# Side-chain replacements in a nanobody against a bacterial phosphatase-domain protein

The target was a bacterial phosphotyrosine protein phosphatase I domain-containing protein.

Target sequence: MKILFICRGNVGRSQVATELYNQKHPNQASSAGTIVDVPGQKLSERSGATNAIIVMKELSIDMSDNITTQLTQNMLDNYDKVVVMAEPENIPEYLSKSSKFEYWDVLDMRGQDLSITRKLRDQIKELIVQRLD

Starting nanobody, numbered sequentially rather than by an antibody scheme: EVQLVESGGGLVQPGGSLRLSCTASGMIFSINGMGWYRQAPGNQRELAATIDNRGLILYADSVKGRFTISRDKNTVYLQMNSLKPEDTAVYYCHLRDKGRRPLVKSYWGQGTQVTVSS

Folding the sequences together gives this model.
Amino acid sequence: MKILFICRGNVGRSQVATELYNQKHPNQASSAGTIVDVPGQKLSERSGATNAIIVMKELSIDMSDNITTQLTQNMLDNYDKVVVMAEPENIPEYLSKSSKFEYWDVLDMRGQDLSITRKLRDQIKELIVQRLD
Amino acid sequence: EVQLVESGGGLVQPGGSLRLSCTASGMIFSINGMGWYRQAPGNQRELAATIDNRGLILYADSVKGRFTISRDKNTVYLQMNSLKPEDTAVYYCHLRDKGRRPLVKSYWGQGTQVTVSS
Repeated sequence: MKILFICRGNVGRSQVATELYNQKHPNQASSAGTIVDVPGQKLSERSGATNAIIVMKELSIDMSDNITTQLTQNMLDNYDKVVVMAEPENIPEYLSKSSKFEYWDVLDMRGQDLSITRKLRDQIKELIVQRLD
Repeated sequence: EVQLVESGGGLVQPGGSLRLSCTASGMIFSINGMGWYRQAPGNQRELAATIDNRGLILYADSVKGRFTISRDKNTVYLQMNSLKPEDTAVYYCHLRDKGRRPLVKSYWGQGTQVTVSS
């Protein structure tokens, strides 16, 4: 199943979900953000990505060179499902009205300490198993 | 419409205990989660503890082992033991309600002051 994972900034939640899904389903998921500060920026250059990178390295996954991608409406055409983990005020209407739309209530990793970030990573892993496997 | 009413804040000495409570009332469809955020002067609001409808409990490292969150229907509690001066903050109740909505809706309480001072 081809999945587009979306959060607000494409720095934490959507990047984590994509890597976890692709570990089991190679090359089947991509990610984007609804409001990306600097599209194309490496995660290692984002201070808000530090803990997400650390917790994924604990699972032997290196996200340091991943880039941020700004969501566009046309991207939805290439996927079977679009999973959104952004706060409702940051979700454009074309997403929430799409027949491919699925919402996961996962708190923003940005600004969270390492312990919270690790638990949010594990929550995403569990949601992948429950909702997508 | 949903209202959140917090209680239990106050002034305590270091090492003391407080129990916060927050009751949600109004039209609540399905509580996805309830919890407590706190904000000290000059700082950003941060998560202290939360509990969701799947049994996921999150604690900030700074409160782990000292604070205990629990929920009974529309009421969330925060038992705060071994309080330290750095726990001084306004504590905000937070509710995530979804029900049949396509998206979760967040509600915030007005906040209750907790002051830990000798």

All structures and effects on binding were computed, not measured, with each outcome reflecting how a predicted interface was scored.

## L103P

Leu103, in the binder's CDR3, lay against the target's Pro88, Ile91, Phe101 and Tyr103. Its replacement with proline was predicted to be advantageous, and this variant became the working design.

Proline touched the same residues, while the neighbouring binder Pro102 gained contact with target Tyr103. A small adjustment of the loop may therefore have supplied the benefit.

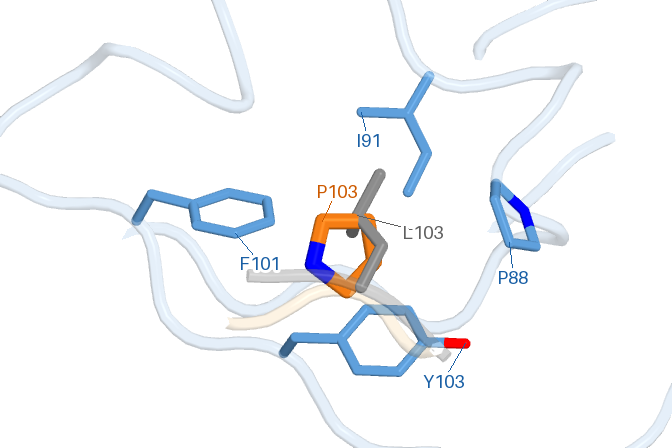
L103P beside target Pro88, Ile91, Phe101 and Tyr103, with the old side chain gray, the new one orange and target residues blue. Here and below, any dashes link polar atoms that lie close in one sampled model; only those that persist from model to model count as bonds in the text.

## V104A

Val104 in CDR3 contacted target Pro88, Tyr103 and Asp105. With alanine there, the modelled interaction got weaker, so valine stayed.

Alanine reached only Tyr103 of that group, suggesting that valine's branches were needed to span the patch.

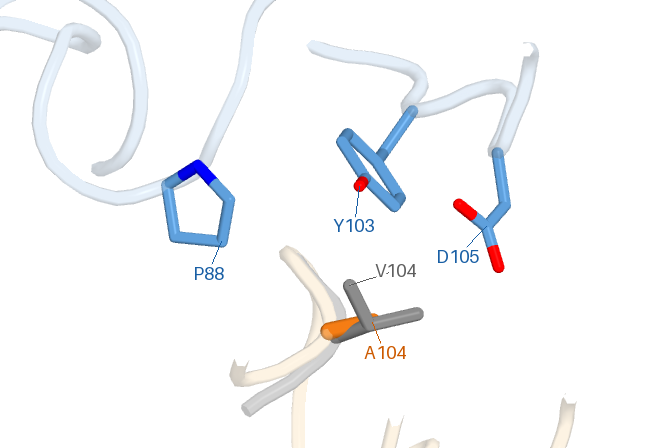
V104A with target Pro88, Tyr103 and Asp105.

## L58I

In the working design, Leu58 of CDR2 rested on target Leu107 and Ile116. The isoleucine variant was inferior by the score and was set aside.

Isoleucine kept those partners and added target Gln112 and Leu120, so lost contacts did not explain the result. Branching closer to the backbone may have suited the site less well.

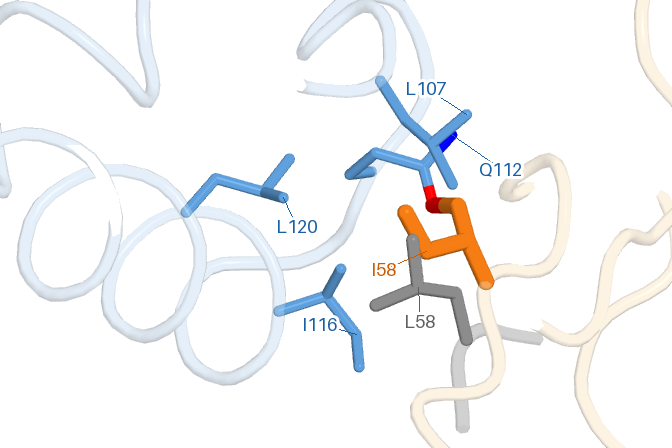
L58I among target Leu107, Gln112, Ile116 and Leu120.

## R54N + P102G

Arg54 in CDR2 only grazed target Gln123, and Pro102 in CDR3 leaned on target Tyr103. With asparagine and glycine in their places, the modelled interface improved, and both replacements were carried forward.

Asn54 had no consistent partner, and Gly102 merely brushed target Tyr103. Elsewhere, binder Leu56 gained contact with target Gln123, and framework Asp61 recovered a hydrogen bond to target Ser115 seen in the starting design. The binder may have settled more comfortably, but neither replacement could be credited alone.

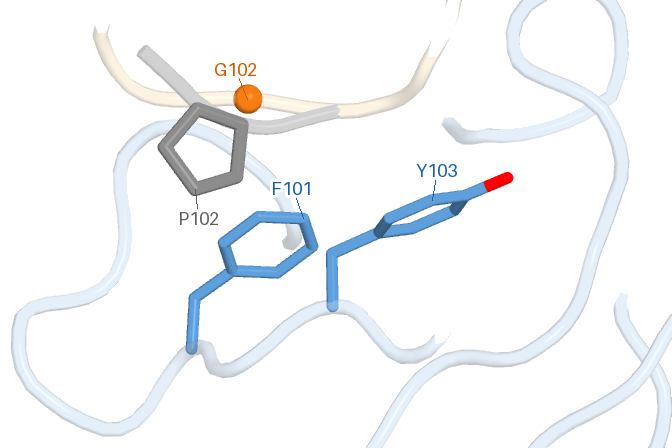
P102G near target Phe101 and Tyr103.

## L58F

Binder Leu58, now against target Ile116 and Lys119, was changed to phenylalanine. This was predicted to be severely damaging, and leucine was retained.

The binder could not be placed reliably, leaving no new contacts to interpret. A rigid aromatic ring was plausibly too bulky beside this target helix.

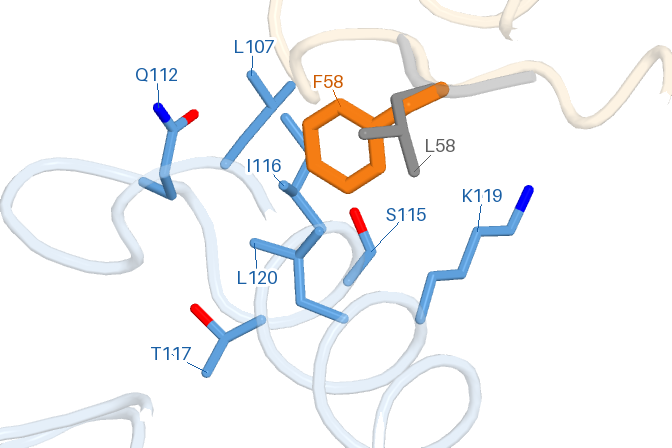
L58F laid onto the earlier design's pose, with target Leu107, Gln112, Ser115, Ile116, Thr117, Lys119 and Leu120.

## L56Y + R96T

Leu56 in CDR2 touched target Lys119 and Gln123. Arg96 in CDR3 lay along target Asp105 and Leu107, forming a salt bridge with the aspartate. The variant carrying tyrosine and threonine was expected to be a much weaker binder and was dropped.

No dependable pose emerged. Threonine lacks the charge for a salt bridge, and tyrosine may have crowded the helix, but their effects could not be separated.

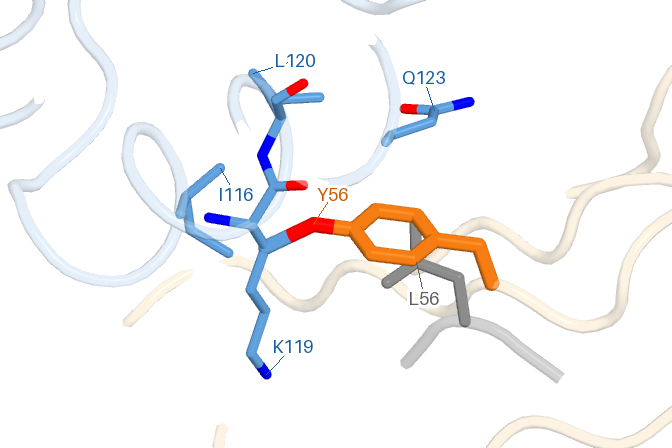
L56Y with target Ile116, Lys119, Leu120 and Gln123.

## L58D + R96Y

Aspartate replaced binder Leu58, which contacted target Ile116 and Lys119, and tyrosine replaced binder Arg96, the partner of target Asp105 and Leu107. The modelled interface deteriorated sharply, and neither replacement was kept.

The binding geometry was uncertain. Although aspartate can pair with lysine, placing a charge beside the nonpolar Ile116 could have been costly, as could losing the arginine's salt bridge.

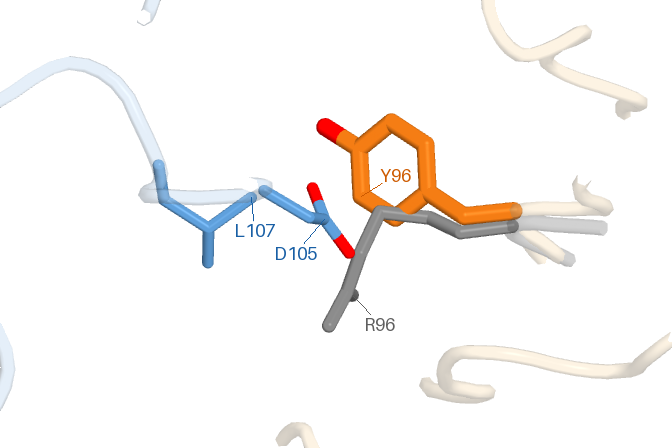
R96Y laid onto the earlier design's pose, with target Asp105 and Leu107.

## I57L + Y59R

In CDR2, Ile57 made a backbone hydrogen bond to target Lys119, while Tyr59 skimmed target Ser115 and Ile116. Leucine and arginine were predicted to be tolerated, leaving the score about level, and the working design remained unchanged.

Leu57 preserved the hydrogen bond, and Arg59 made the same faint contacts. Probably neither side chain contributed much, since a backbone bond can survive a change of residue.

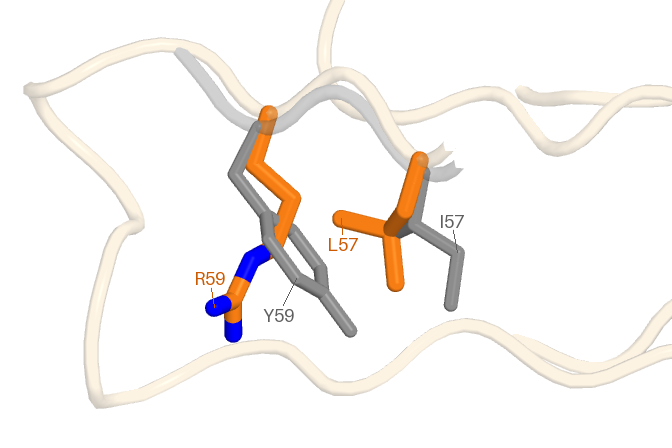
The binder replacements I57L + Y59R, with no target residue close enough to be drawn.

## R96W

Binder Arg96, salt-bridged to target Asp105 and touching Leu107, was replaced on its own with tryptophan. The variant was far inferior by the score and was discarded.

Its placement was too uncertain to assign contacts. Tryptophan offers ample surface but no positive charge, so the site likely depended on arginine's charge, its slender and flexible shape, or both.

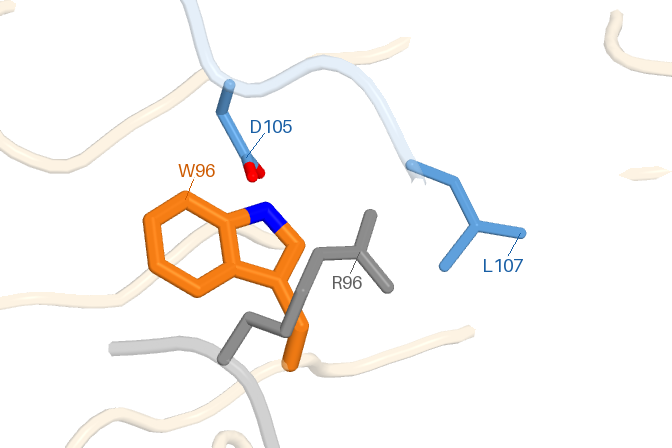
R96W beside target Asp105 and Leu107.

## R96S + R101K

Serine replaced binder Arg96 opposite target Asp105 and Leu107, and lysine replaced CDR3 Arg101, which then scarcely reached target Ser96. The modelled interaction got much weaker, so both arginines stayed.

Again there was no trustworthy pose. Loss of the salt bridge was the likeliest cause, consistent with the other replacements of Arg96, although a contribution from lysine could not be excluded.

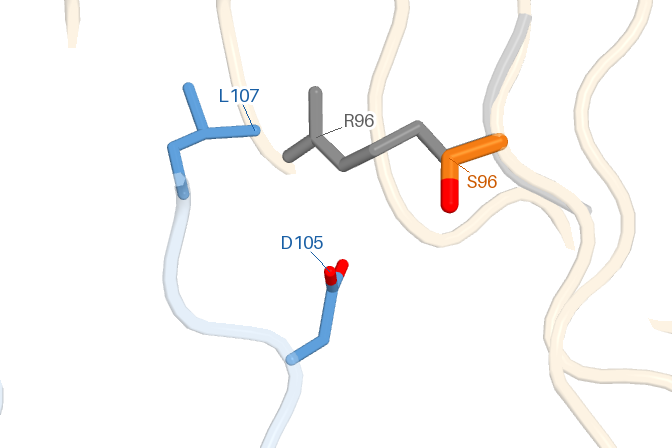
R96S laid onto the earlier design's pose, with target Asp105 and Leu107.

## P103I

Binder Pro103, sitting on target Pro88, Ile91, Phe101 and Tyr103, was changed to isoleucine. The modelled interface improved greatly, and this variant became the working design.

Isoleucine contacted target Pro88, Phe101 and Tyr103 but no longer Ile91, so the contacts alone did not explain the gain. Both isoleucine and proline restrict the backbone more than leucine does. Isoleucine may have combined that restraint with a better fit against the aromatic rings.

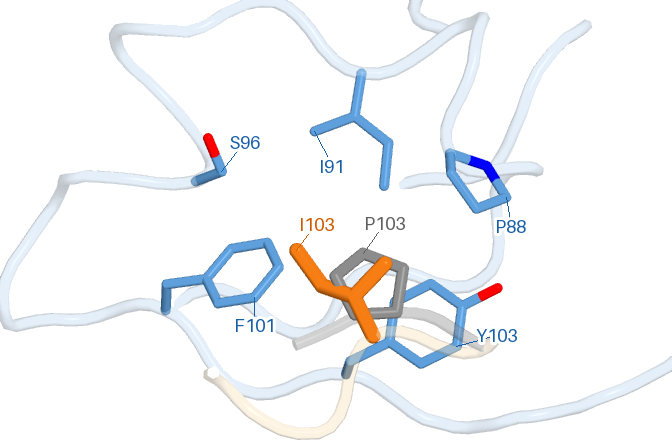
P103I with target Pro88, Ile91, Ser96, Phe101 and Tyr103.

## T50I + R101K

Thr50 in CDR2 lightly touched target Leu107. Binder Arg101 now hydrogen-bonded to the backbone of target Ser96 and Ser98 and rested on target Phe101. With isoleucine and lysine substituted, the variant was expected to be a weaker binder and was not adopted.

Ile50 packed against Leu107. Lys101 kept the Ser96 bond and the Phe101 contact but lost the Ser98 bond, and binder Leu56 lost contact with target Gln123. These losses may have outweighed the added packing, though neither replacement was tested alone.

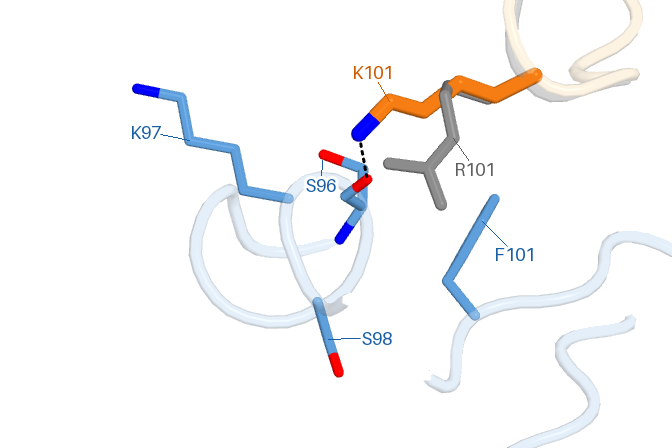
R101K with target Ser96, Lys97, Ser98 and Phe101.

## N32L

Asn32 in CDR1 formed a hydrogen bond with target Asp105. Replacing it with leucine was predicted to be highly damaging, and asparagine remained.

The model found no convincing arrangement for the complex. Leucine is similar in size but its side chain cannot donate a hydrogen bond, so it probably left the aspartate facing an unsuitable nonpolar group.

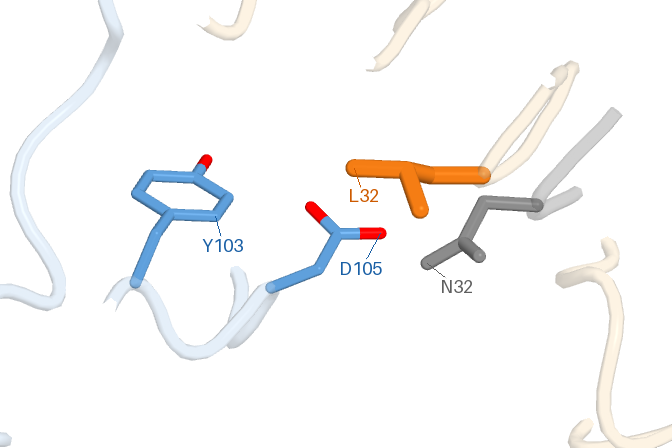
N32L near target Tyr103 and Asp105.

## R101M

Methionine replaced binder Arg101, which bonded to the backbone of target Ser96 and Ser98 and lay on target Phe101. The modelled interface deteriorated, and arginine was kept.

Methionine made only glancing contact with target Ser96, Phe101 and Tyr103. Length alone was apparently insufficient without arginine's hydrogen-bond donors, a reading that also fitted the lysine variant.

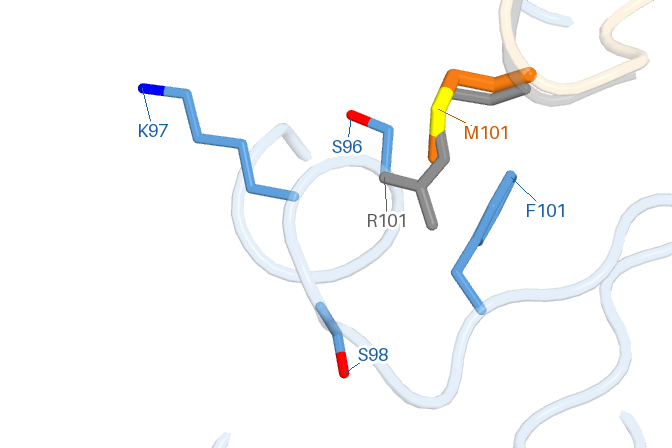
R101M with target Ser96, Lys97, Ser98 and Phe101.

## L58W

Binder Leu58, at this stage resting against target Lys119, was changed to tryptophan. The modelled interaction got far weaker, and the replacement was rejected.

No reliable contacts could be read. As with phenylalanine, the likely difficulty was fitting a large ring against the helix.

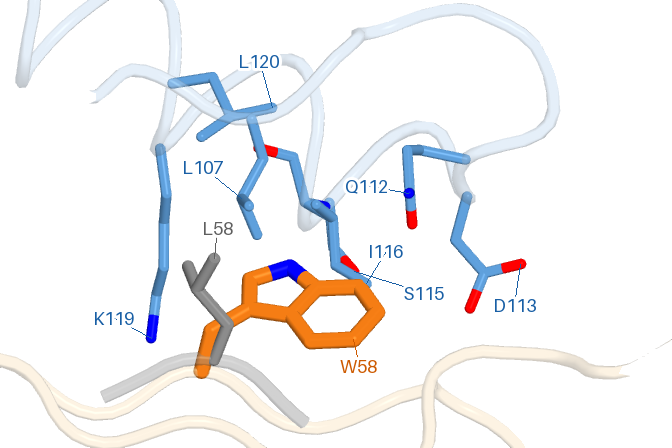
L58W laid onto the earlier design's pose, with target Leu107, Gln112, Asp113, Ser115, Ile116, Lys119 and Leu120.

## The final design: R54N + P102G + P103I

The best design came from L103P, then R54N + P102G, then P103I, so it differed from the start by R54N + P102G + L103I. It was far superior to the starting nanobody by the score, and its interface was predicted with confidence.

Final sequence: EVQLVESGGGLVQPGGSLRLSCTASGMIFSINGMGWYRQAPGNQRELAATIDNNGLILYADSVKGRFTISRDKNTVYLQMNSLKPEDTAVYYCHLRDKGRRGIVKSYWGQGTQVTVSS

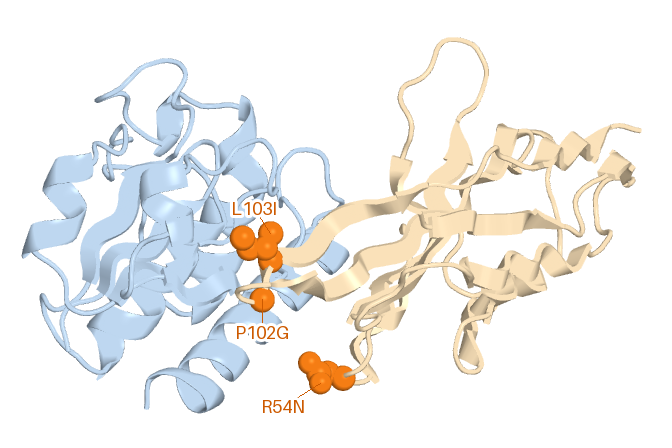
The whole final complex, with the target pale blue, the binder pale orange and side chains that differ from the start as orange spheres.

## What the predictions favored

Around target Asp105, the predictions favored polar partners: binder Arg96 for a salt bridge and Asn32 for a hydrogen bond. On the patch formed by target Pro88, Phe101 and Tyr103, they favored branched nonpolar residues, with isoleucine the best tried at binder position 103 and valine preferred to alanine at 104. Binder Arg101 tied CDR3 to the backbone of target Ser96 and Ser98.

Along the target helix carrying Lys119 and Gln123, leucine was the best residue tried at binder position 58, accompanied by Leu56 packing and the backbone bond from position 57. Framework Asp61 hydrogen-bonded to target Asp113 and Ser115 despite the nearby like charge, but was never varied. Binder positions 57 and 59 tolerated a joint change, and the smaller Asn54 and Gly102 were favored as a pair.

The predictions argued against aromatic bulk at binder position 58, against removing Arg96, and against nonpolar replacements for Asn32 or Arg101. Touching more of the target was not enough in itself, and side-chain shape and preserved polar partners appeared to matter more.